User: One phenylalanine stands out on the surface of arsenate-mycothiol transferase ArsC2 (from an unclassified Candidatus Heimdallarchaeota), because a binder can cover it from several sides. I want to learn what improves a 70-residue, two-helix minibinder at that site.
Target sequence: MNKQQILFLCSHNSARSIMAEALTNHFLSDKFEAQSAGIEKTQVRSKTKIVLEELGINSSKLYSKHLNDFVQKEIDHVVTVCDFANEFCPTFPKAKNFHHWSFPDPSKFEGTDEEVENYYRKIRDEIKDKILSFGKNF
Starting binder: NNPKLSKKLKKQLREFKKEMQEYIKEMKKKIKEAGGDEEEVKELEKEMEEYMKKNTEKYSELLLKYMKNQ

This is the structural model for those sequences.
Amino acid sequence: MNKQQILFLCSHNSARSIMAEALTNHFLSDKFEAQSAGIEKTQVRSKTKIVLEELGINSSKLYSKHLNDFVQKEIDHVVTVCDFANEFCPTFPKAKNFHHWSFPDPSKFEGTDEEVENYYRKIRDEIKDKILSFGKNF
Amino acid sequence: NNPKLSKKLKKQLREFKKEMQEYIKEMKKKIKEAGGDEEEVKELEKEMEEYMKKNTEKYSELLLKYMKNQ
Repeated sequence: MNKQQILFLCSHNSARSIMAEALTNHFLSDKFEAQSAGIEKTQVRSKTKIVLEELGINSSKLYSKHLNDFVQKEIDHVVTVCDFANEFCPTFPKAKNFHHWSFPDPSKFEGTDEEVENYYRKIRDEIKDKILSFGKNF
Repeated sequence: NNPKLSKKLKKQLREFKKEMQEYIKEMKKKIKEAGGDEEEVKELEKEMEEYMKKNTEKYSELLLKYMKNQ
């Protein structure tokens, strides 16, 4: 059975797009195979891993990737999760569908360590709600 | 940090992206028109892949320069 191929994009592939990849693979693995990438390859942020681990998701296999690794691939859905990526990502010639779901950048939130972690958790839950809603159509 | 460079790079990025989109659209049309000619389709697909590899690398370098200037 062929799963739908979905690619999540943001600028740094360190928080939001990583969350979207991990949450999709965890909750919707019967329908989707998810990957993520960024305009710049960086590192997955520690708070991204922490809030995903709270849901039972193994974060050790998550890593930052450059979007150029995916430009030649056949992809059913390309989803930008930040406005910068939506404006500037290159053309994906083999992508079938394009979507844009804007989420705030949790790495820019200012507060105590606990307040910042709670904000990552909030963004994680917003992304989870969006992917579950999207997945109902499949 | 340089506003004039930022404006120039943004314009170059938009033009480059549009050029690549137009190329891909034209190549997809040629591939569809080639239809069942398997050898021609393979040649066109290879040409498009080589174009995209070269040009997405150039685009990404320009985009990184723009990001770092912000």
What does the parent do there?

Expert: That residue is the target's Phe88. The binder's Leu13, Tyr59, Leu63 and Tyr66 all pack against it, and its Lys10 pairs with the neighbouring target residue Glu87. Farther along, the binder's Ile24 and Met52 meet the target's Pro93. The structures and binding effects here are all computational estimates, and only experiments could confirm them.

User: Start in helix 2, with a triple mutant: Lys53 to Leu, Leu64 to Ala and Met67 to Gly. How does it do?

Expert: It is predicted to be strongly deleterious, so the parent stays. Leu64 covers the target's Glu40, and Met67 packs on its Ile39 and Phe84; Ala64 and Gly67 keep no steady contact with the target. The binder's Lys10 also loses its salt bridge with Glu87, while residue 53 only grazes Gln72 before and after. A likely reason is that the two shortened side chains are too small to cover this patch, though the mutations are not tested separately.

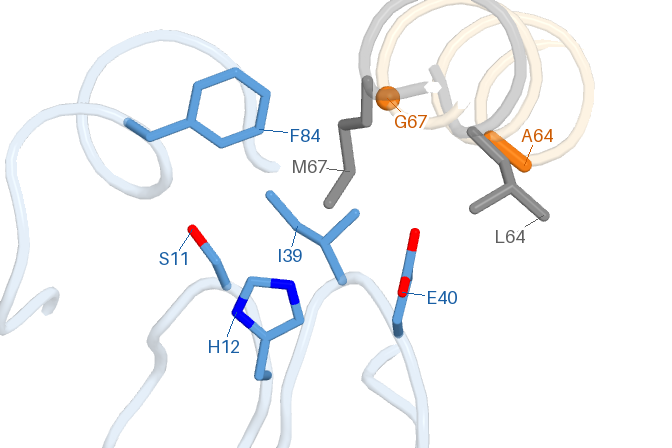
Met67 to Gly and Leu64 to Ala near the target's Ser11, His12, Ile39, Glu40 and Phe84, with old side chains gray, new ones orange and target residues blue. Only one of the repeated predictions is pictured each time, with dashes for its possible hydrogen bonds; only those that persist from model to model count as bonds in the text.

User: On the same parent, what about Lys17 to Arg and Gln21 to Glu in helix 1, with Met67 to Tyr in helix 2?

Expert: This mutant is predicted to be neutral, and the parent is kept. Tyr67 leaves the target's Ile39 but still packs on Phe84, and it adds packing on Ser11 and His12 plus a hydrogen bond to His12. Arg17 keeps the hydrogen bond to the backbone of Glu87 but loses the one to Cys89, and Glu21 still packs on Thr91. Tyrosine is large and partly polar, which may let it replace methionine here without net cost.

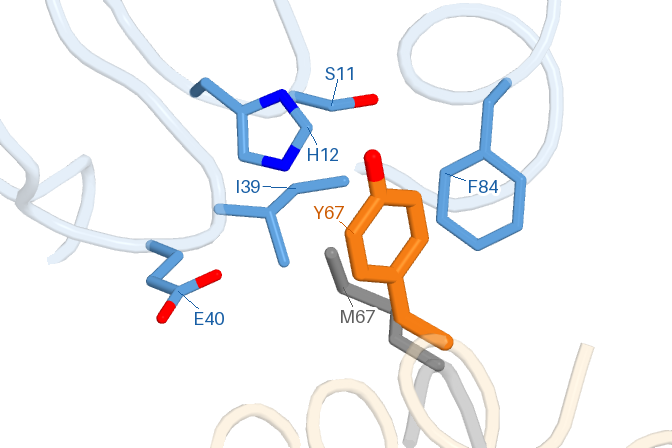
Met67 to Tyr beside the target's Ser11, His12, Ile39, Glu40 and Phe84.

User: Now Lys17 to Arg again, this time with Glu49 to Pro and Tyr66 to Arg in helix 2.

Expert: Predicted binding is weaker, so the parent remains. The contacts themselves look well preserved. Arg17 keeps both backbone hydrogen bonds, to the target's Glu87 and Cys89, and adds packing on Phe88. Pro49 keeps its own backbone's hydrogen bond to Gln72 but no longer packs on it. Arg66 still lies on Phe84 and Phe88, as Tyr66 does. One possible reason is that a charged arginine suits two phenylalanines less well than an aromatic tyrosine, but nothing here separates it from the proline.

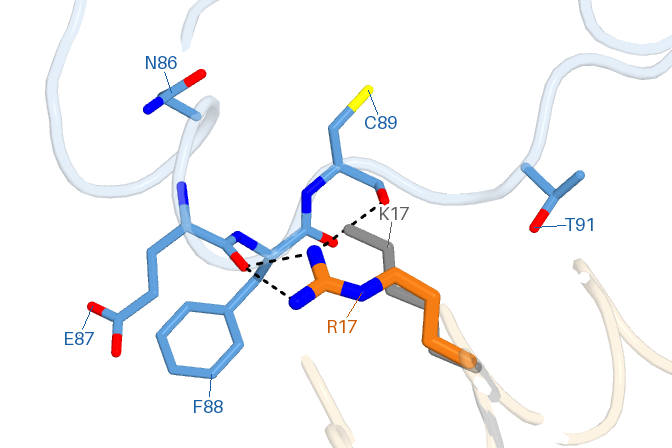
Lys17 to Arg near the target's Asn86, Glu87, Phe88, Cys89 and Thr91.

User: What does a single mutation in helix 1 do, Ile24 to Leu?

Expert: It is predicted to be neutral, leaving the parent in place. Ile24 packs on the target's Pro93; Leu24 does the same and also reaches Thr91, while the binder's Met67 picks up His12. Isoleucine and leucine are both nonpolar and equal in size, which probably explains why the swap matters so little.

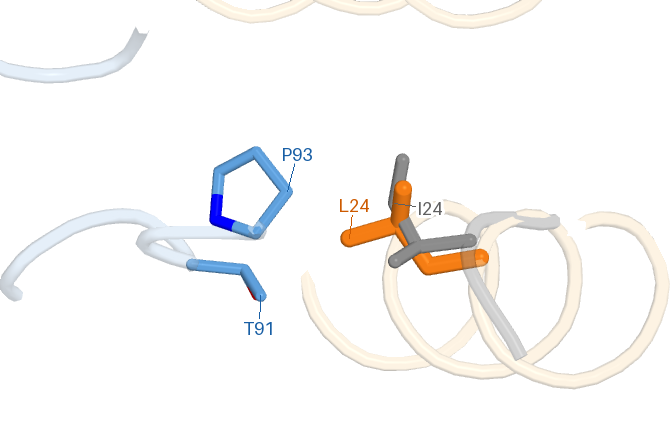
Ile24 to Leu against the target's Thr91 and Pro93.

User: And Leu13 to Arg, also in helix 1 and also alone?

Expert: That one is predicted to be strongly deleterious, and the parent stands. Leu13 packs on the target's Phe88. Arg13 turns to Glu87 instead, forming a salt bridge. Meanwhile the binder's Lys17 loses both of its backbone hydrogen bonds, and Gln21 lets go of Thr91. The inference is that a new charge pair does not repay the loss of a nonpolar side chain from Phe88.

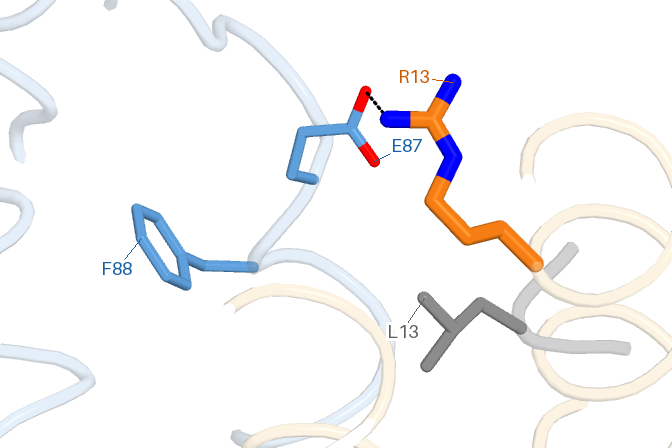
Leu13 to Arg beside the target's Glu87 and Phe88.

User: Move to helix 2: Tyr59 to Asp, Ser60 to His and Lys68 to Glu, together.

Expert: Predicted binding is far weaker, so the parent is retained. In the parent, Tyr59 packs on the target's Phe88 and Pro90 and hydrogen-bonds to the backbone of Phe88, Ser60 hydrogen-bonds to Asn68, and Lys68 has no steady contact. For the mutant, the model cannot place the binder reliably, so its new contacts cannot be read. Putting a small, negatively charged aspartate where an aromatic ring covers Phe88 is a plausible cause, but the other two mutations may contribute.

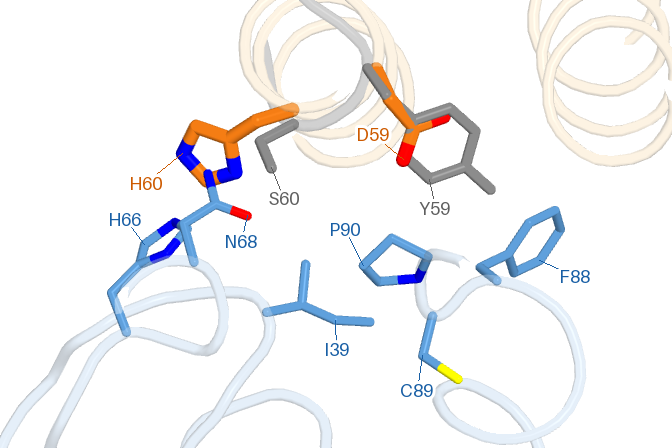
Ser60 to His and Tyr59 to Asp near the target's Ile39, His66, Asn68, Phe88, Cys89 and Pro90.

User: Next, Gln21 to Ser in helix 1, with Thr56 to Ser and Tyr66 to Met in helix 2.

Expert: The trio is predicted to be deleterious, and the parent does not change. Ser21 trades packing on the target's Thr91 for a hydrogen bond to it. Met66 still packs on Phe84 and Phe88, and Met67 gains His12. On the other side, Ser56 loses most of Thr56's hold on Val71, and Lys10 drops its salt bridge with Glu87. Serine's smaller size may account for the thinner contact at 56; which mutation costs most is unresolved.

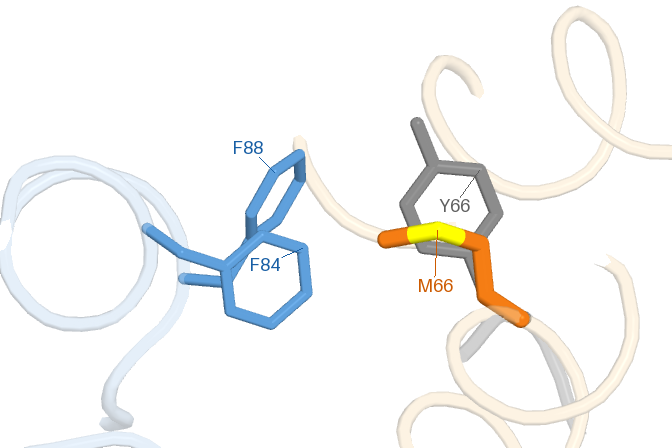
Tyr66 to Met over the target's Phe84 and Phe88.

User: How about Gln21 to His and Lys28 to Gln in helix 1, plus Met67 to Glu in helix 2?

Expert: This is another mutant with weaker predicted binding, so the parent carries on. His21 has only slight contact with the target's Thr91, whereas Gln28 keeps the hydrogen bond to the backbone of Pro93. Glu67 gives up Ile39 and Phe84 for a hydrogen bond to His12, and it sits close to Glu40. Two negative charges near each other probably hurt, although the companion mutations leave some doubt.

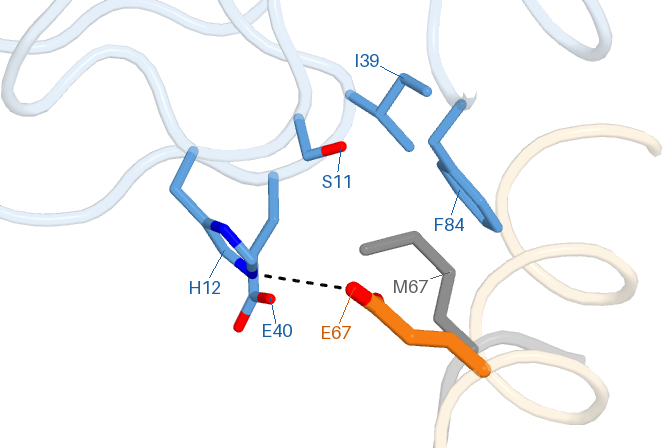
Met67 to Glu near the target's Ser11, His12, Ile39, Glu40 and Phe84.

User: Lys68 is near the end of helix 2. What if it alone becomes His?

Expert: Lys68 to His is predicted to be beneficial, and this mutant becomes the new parent. Lys68 has no steady contact with the target, while His68 hydrogen-bonds to Glu40, and the neighbouring Met67 now packs on Glu40 too. A polar histidine plausibly gives the acidic Glu40 a partner that the lysine does not provide in the model.

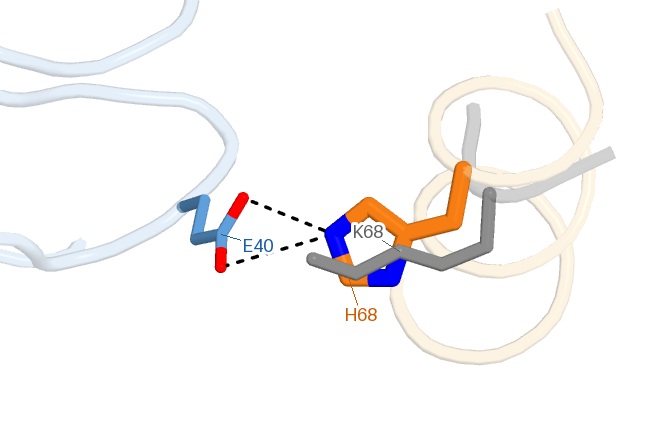
Lys68 to His beside the target's Glu40.

User: With His68 in the parent, try Ile24 to Leu in helix 1 with Tyr59 to Glu and Ser60 to Ala in helix 2.

Expert: The result is predicted to be strongly deleterious; the His68 parent is kept. Leu24 holds on to the target's Pro93. Glu59 still packs on Pro90 but loses both the packing on Phe88 and the hydrogen bond to its backbone. Ala60 no longer hydrogen-bonds to Asn68. Elsewhere, the binder's Glu49 loses its backbone hydrogen bond to Gln72, and Thr56 leaves Pro90. As with aspartate at 59, a negative charge seems a poor replacement for the aromatic ring on Phe88, though Ser60 to Ala may add to the damage.

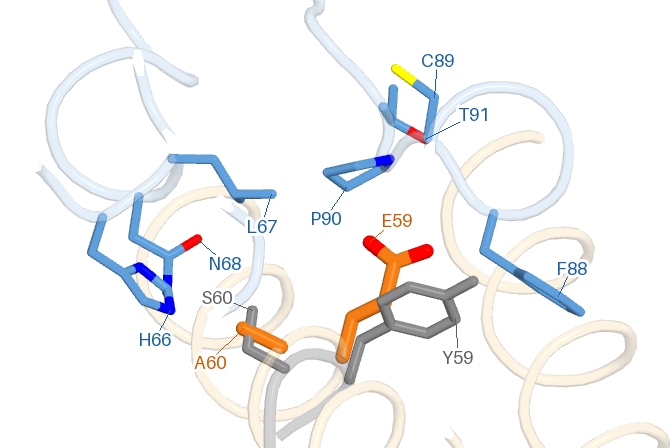
Tyr59 to Glu and Ser60 to Ala near the target's His66, Leu67, Asn68, Phe88, Cys89, Pro90 and Thr91.

User: What about milder swaps: Leu13 to Phe in helix 1, with Glu57 to Asp and Leu63 to Ile in helix 2?

Expert: Predicted binding is much weaker, and the parent is unchanged. Phe13 still packs on the target's Phe88, and Asp57 grazes Asn68 just as Glu57 does. Ile63 keeps Ile39 but loses Phe84 and Phe88, and His68 loses its hydrogen bond to Glu40. There are gains as well: Lys17 bonds to the backbone of Asn86, and Met48 reaches Pro93. These contacts do not clearly explain so large a drop, or show which mutation drives it.

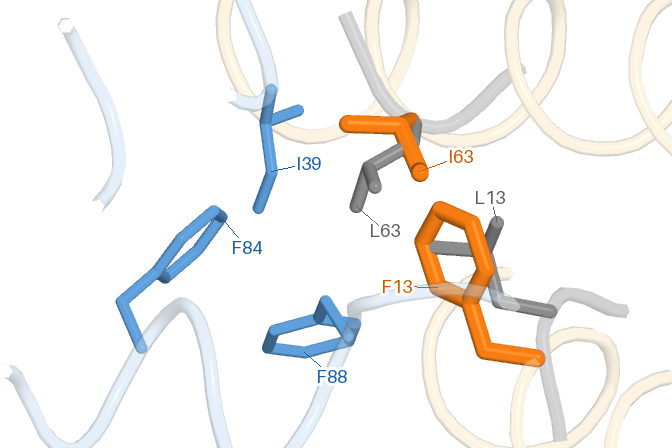
Leu63 to Ile and Leu13 to Phe near the target's Ile39, Phe84 and Phe88.

User: Staying in helix 2, combine Met48 to Phe, Glu49 to Asp and Met67 to Leu.

Expert: The combination is predicted to be beneficial and becomes the parent. Met48 has no steady contact, but Phe48 packs on the target's Pro93. Asp49 keeps the backbone hydrogen bond to Gln72. Leu67 stays on Phe84 while exchanging Ile39 and Glu40 for Ser11 and His12. In addition, Gln21 now hydrogen-bonds to Thr91. The larger, aromatic Phe48 may help by covering Pro93, but the three mutations cannot be credited separately.

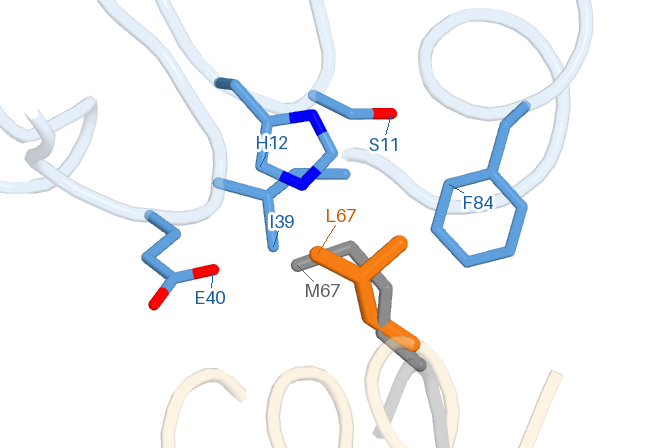
Met67 to Leu near the target's Ser11, His12, Ile39, Glu40 and Phe84.

User: From this parent, Asn55 to Tyr, Leu63 to Ala and Tyr66 to Leu, all in helix 2?

Expert: Predicted to be neutral, so the parent holds its place. Residue 55 has no steady contact as either asparagine or tyrosine. Ala63 only brushes the target's Ile39, Phe84 and Phe88, which Leu63 packs on, while Leu66 still covers Phe84 and Phe88. The binder's Tyr59 gains Cys89 and Gln70 gains Phe84, but Met52 leaves Gln72. Those new contacts may offset what the smaller alanine gives up.

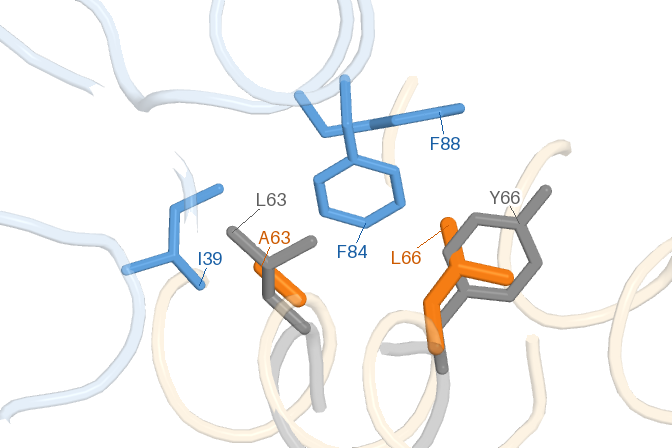
Leu63 to Ala and Tyr66 to Leu against the target's Ile39, Phe84 and Phe88, in the mutant that also carries Asn55 to Tyr.

User: Keep Leu63 to Ala and Tyr66 to Leu, leave Asn55 alone, and add Gln21 to Asn in helix 1.

Expert: Now predicted binding is stronger, and this mutant is the new parent. Asn21 keeps the hydrogen bond to the target's Thr91. The rest resembles the previous mutant: Ala63 has only light contact, Leu66 covers Phe84 and Phe88, Tyr59 gains Cys89, and Gln70 gains Phe84. The contacts do not say whether Asn21 helps or the absence of Tyr55 does. Asparagine is at least polar like glutamine, consistent with the kept hydrogen bond.

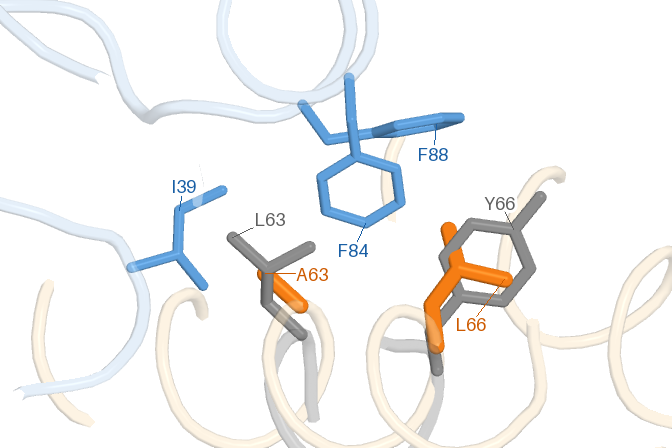
Leu63 to Ala and Tyr66 to Leu against the target's Ile39, Phe84 and Phe88, in the mutant that also carries Gln21 to Asn.

User: Does Lys53 to Arg in helix 2, by itself, change anything?

Expert: No, it is predicted to be neutral, and the parent stays. Both side chains barely meet the target's Gln72. Since both are also positively charged, little difference would be expected.

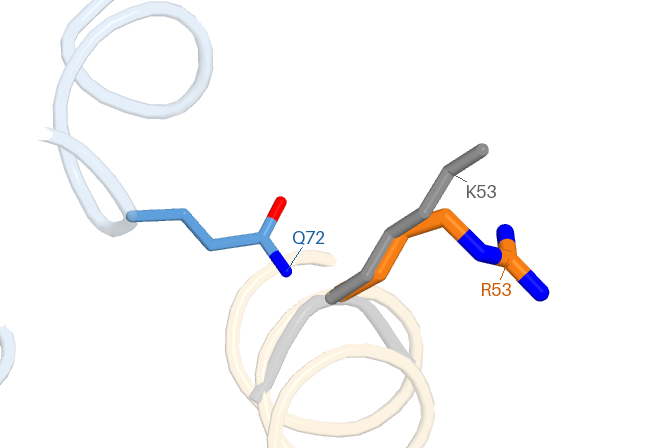
Lys53 to Arg near the target's Gln72.

User: Then Lys17 to Arg in helix 1, with Asp49 to Ser and Met52 to Val in helix 2.

Expert: This mutant, too, is predicted to be neutral, so it does not replace the parent. Arg17 hydrogen-bonds to the backbones of the target's Glu87 and Cys89, where the parent's Lys17 has only Cys89. Ser49 keeps its backbone hydrogen bond to Gln72 and adds another hydrogen bond to that residue, but being uncharged it gives up Asp49's salt bridge with Lys94. Val52 stays on Pro93 and adds Val71 and Gln72. Gains and losses probably balance.

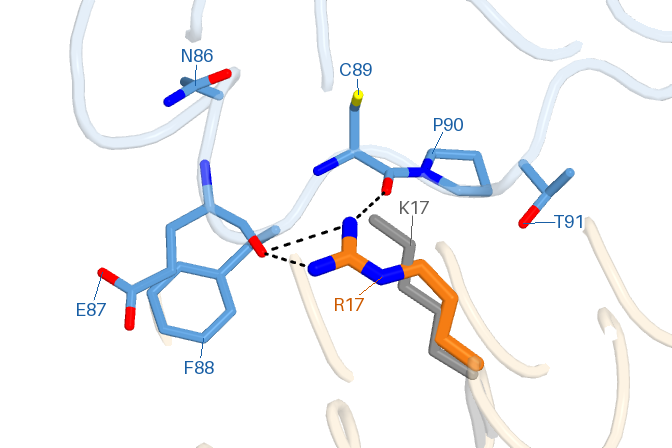
Lys17 to Arg near the target's Asn86, Glu87, Phe88, Cys89, Pro90 and Thr91.

User: And Ile24 to Ala in helix 1, with Tyr59 to Glu and Ala63 to Thr in helix 2?

Expert: It is predicted to be strongly deleterious, and the parent survives. Ala24 loses steady contact with the target's Thr91 and Pro93. Glu59 keeps Pro90 and gains a hydrogen bond to the backbone of Thr91, but gives up Phe88 and Cys89. Thr63 actually packs more fully on Ile39, Phe84 and Phe88. The binder's Asn21, Lys28 and Asp49 all lose their hydrogen bonds. Losing the aromatic ring at 59 again looks costly, with the small Ala24 a possible second cause.

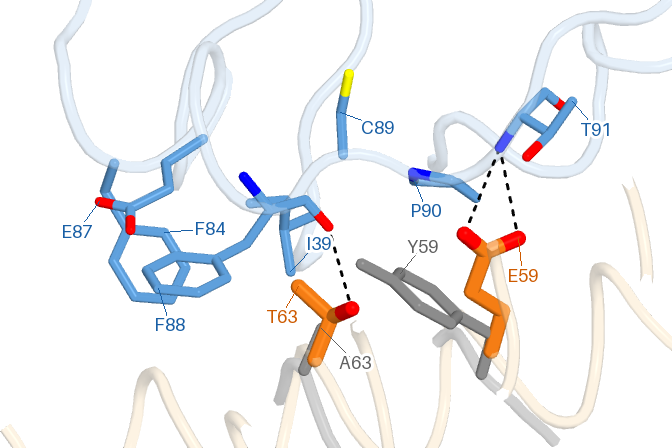
Tyr59 to Glu and Ala63 to Thr near the target's Ile39, Phe84, Glu87, Phe88, Cys89, Pro90 and Thr91.

User: So which design is best overall?

Expert: The parent that has just survived, with Asn21, Phe48, Asp49, Ala63, Leu66, Leu67 and His68. Its predicted binding is far stronger than the starting design's, and its modelled interface is confident.
Best design: NNPKLSKKLKKQLREFKKEMNEYIKEMKKKIKEAGGDEEEVKELEKEFDEYMKKNTEKYSELALKLLHNQ

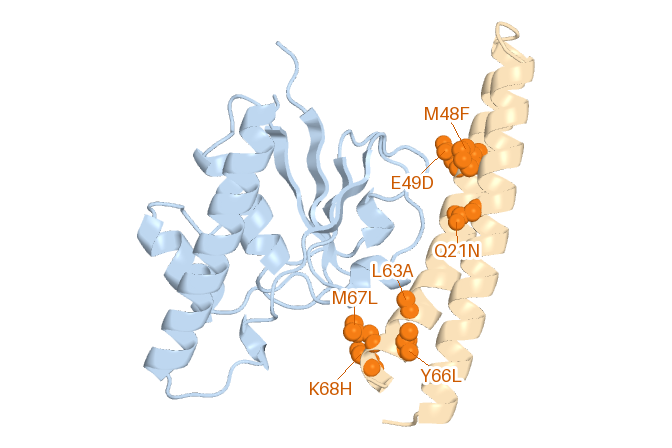
The whole complex of the best design, target pale blue and binder pale orange, with the side chains that differ from the start shown as orange spheres.

User: What does this target want from a binder?

Expert: Above all, the predictions favor nonpolar and aromatic cover over Phe88. Tyr59 is the clearest anchor: every mutant with an acid there is predicted to be strongly deleterious, though always alongside other mutations. Leu13 matters too, since arginine alone at that position is strongly deleterious.

At the Pro93 end, position 24 favors a mid-sized nonpolar side chain. Leucine is neutral there by itself, while alanine loses the contact in a failing mutant. Phe48 adds cover in the best design.

Around Phe84, leucine serves at both 66 and 67. Glycine or glutamate at 67 appears only in weaker mutants, as does arginine at 66; methionine at 66 does as well, so being nonpolar may not be enough. Position 63 tolerates a small alanine. Next to the acidic Glu40, His68 is favored on its own evidence, and added negative charge is best avoided.

Polar side chains suit the rim: Asn21 to Thr91, Ser60 to Asn68, and Lys17 or Arg17 to the backbone near Cys89. Position 53 accepts lysine or arginine. Where mutations are tested only together, treat these preferences as leads to be separated, not as settled rules.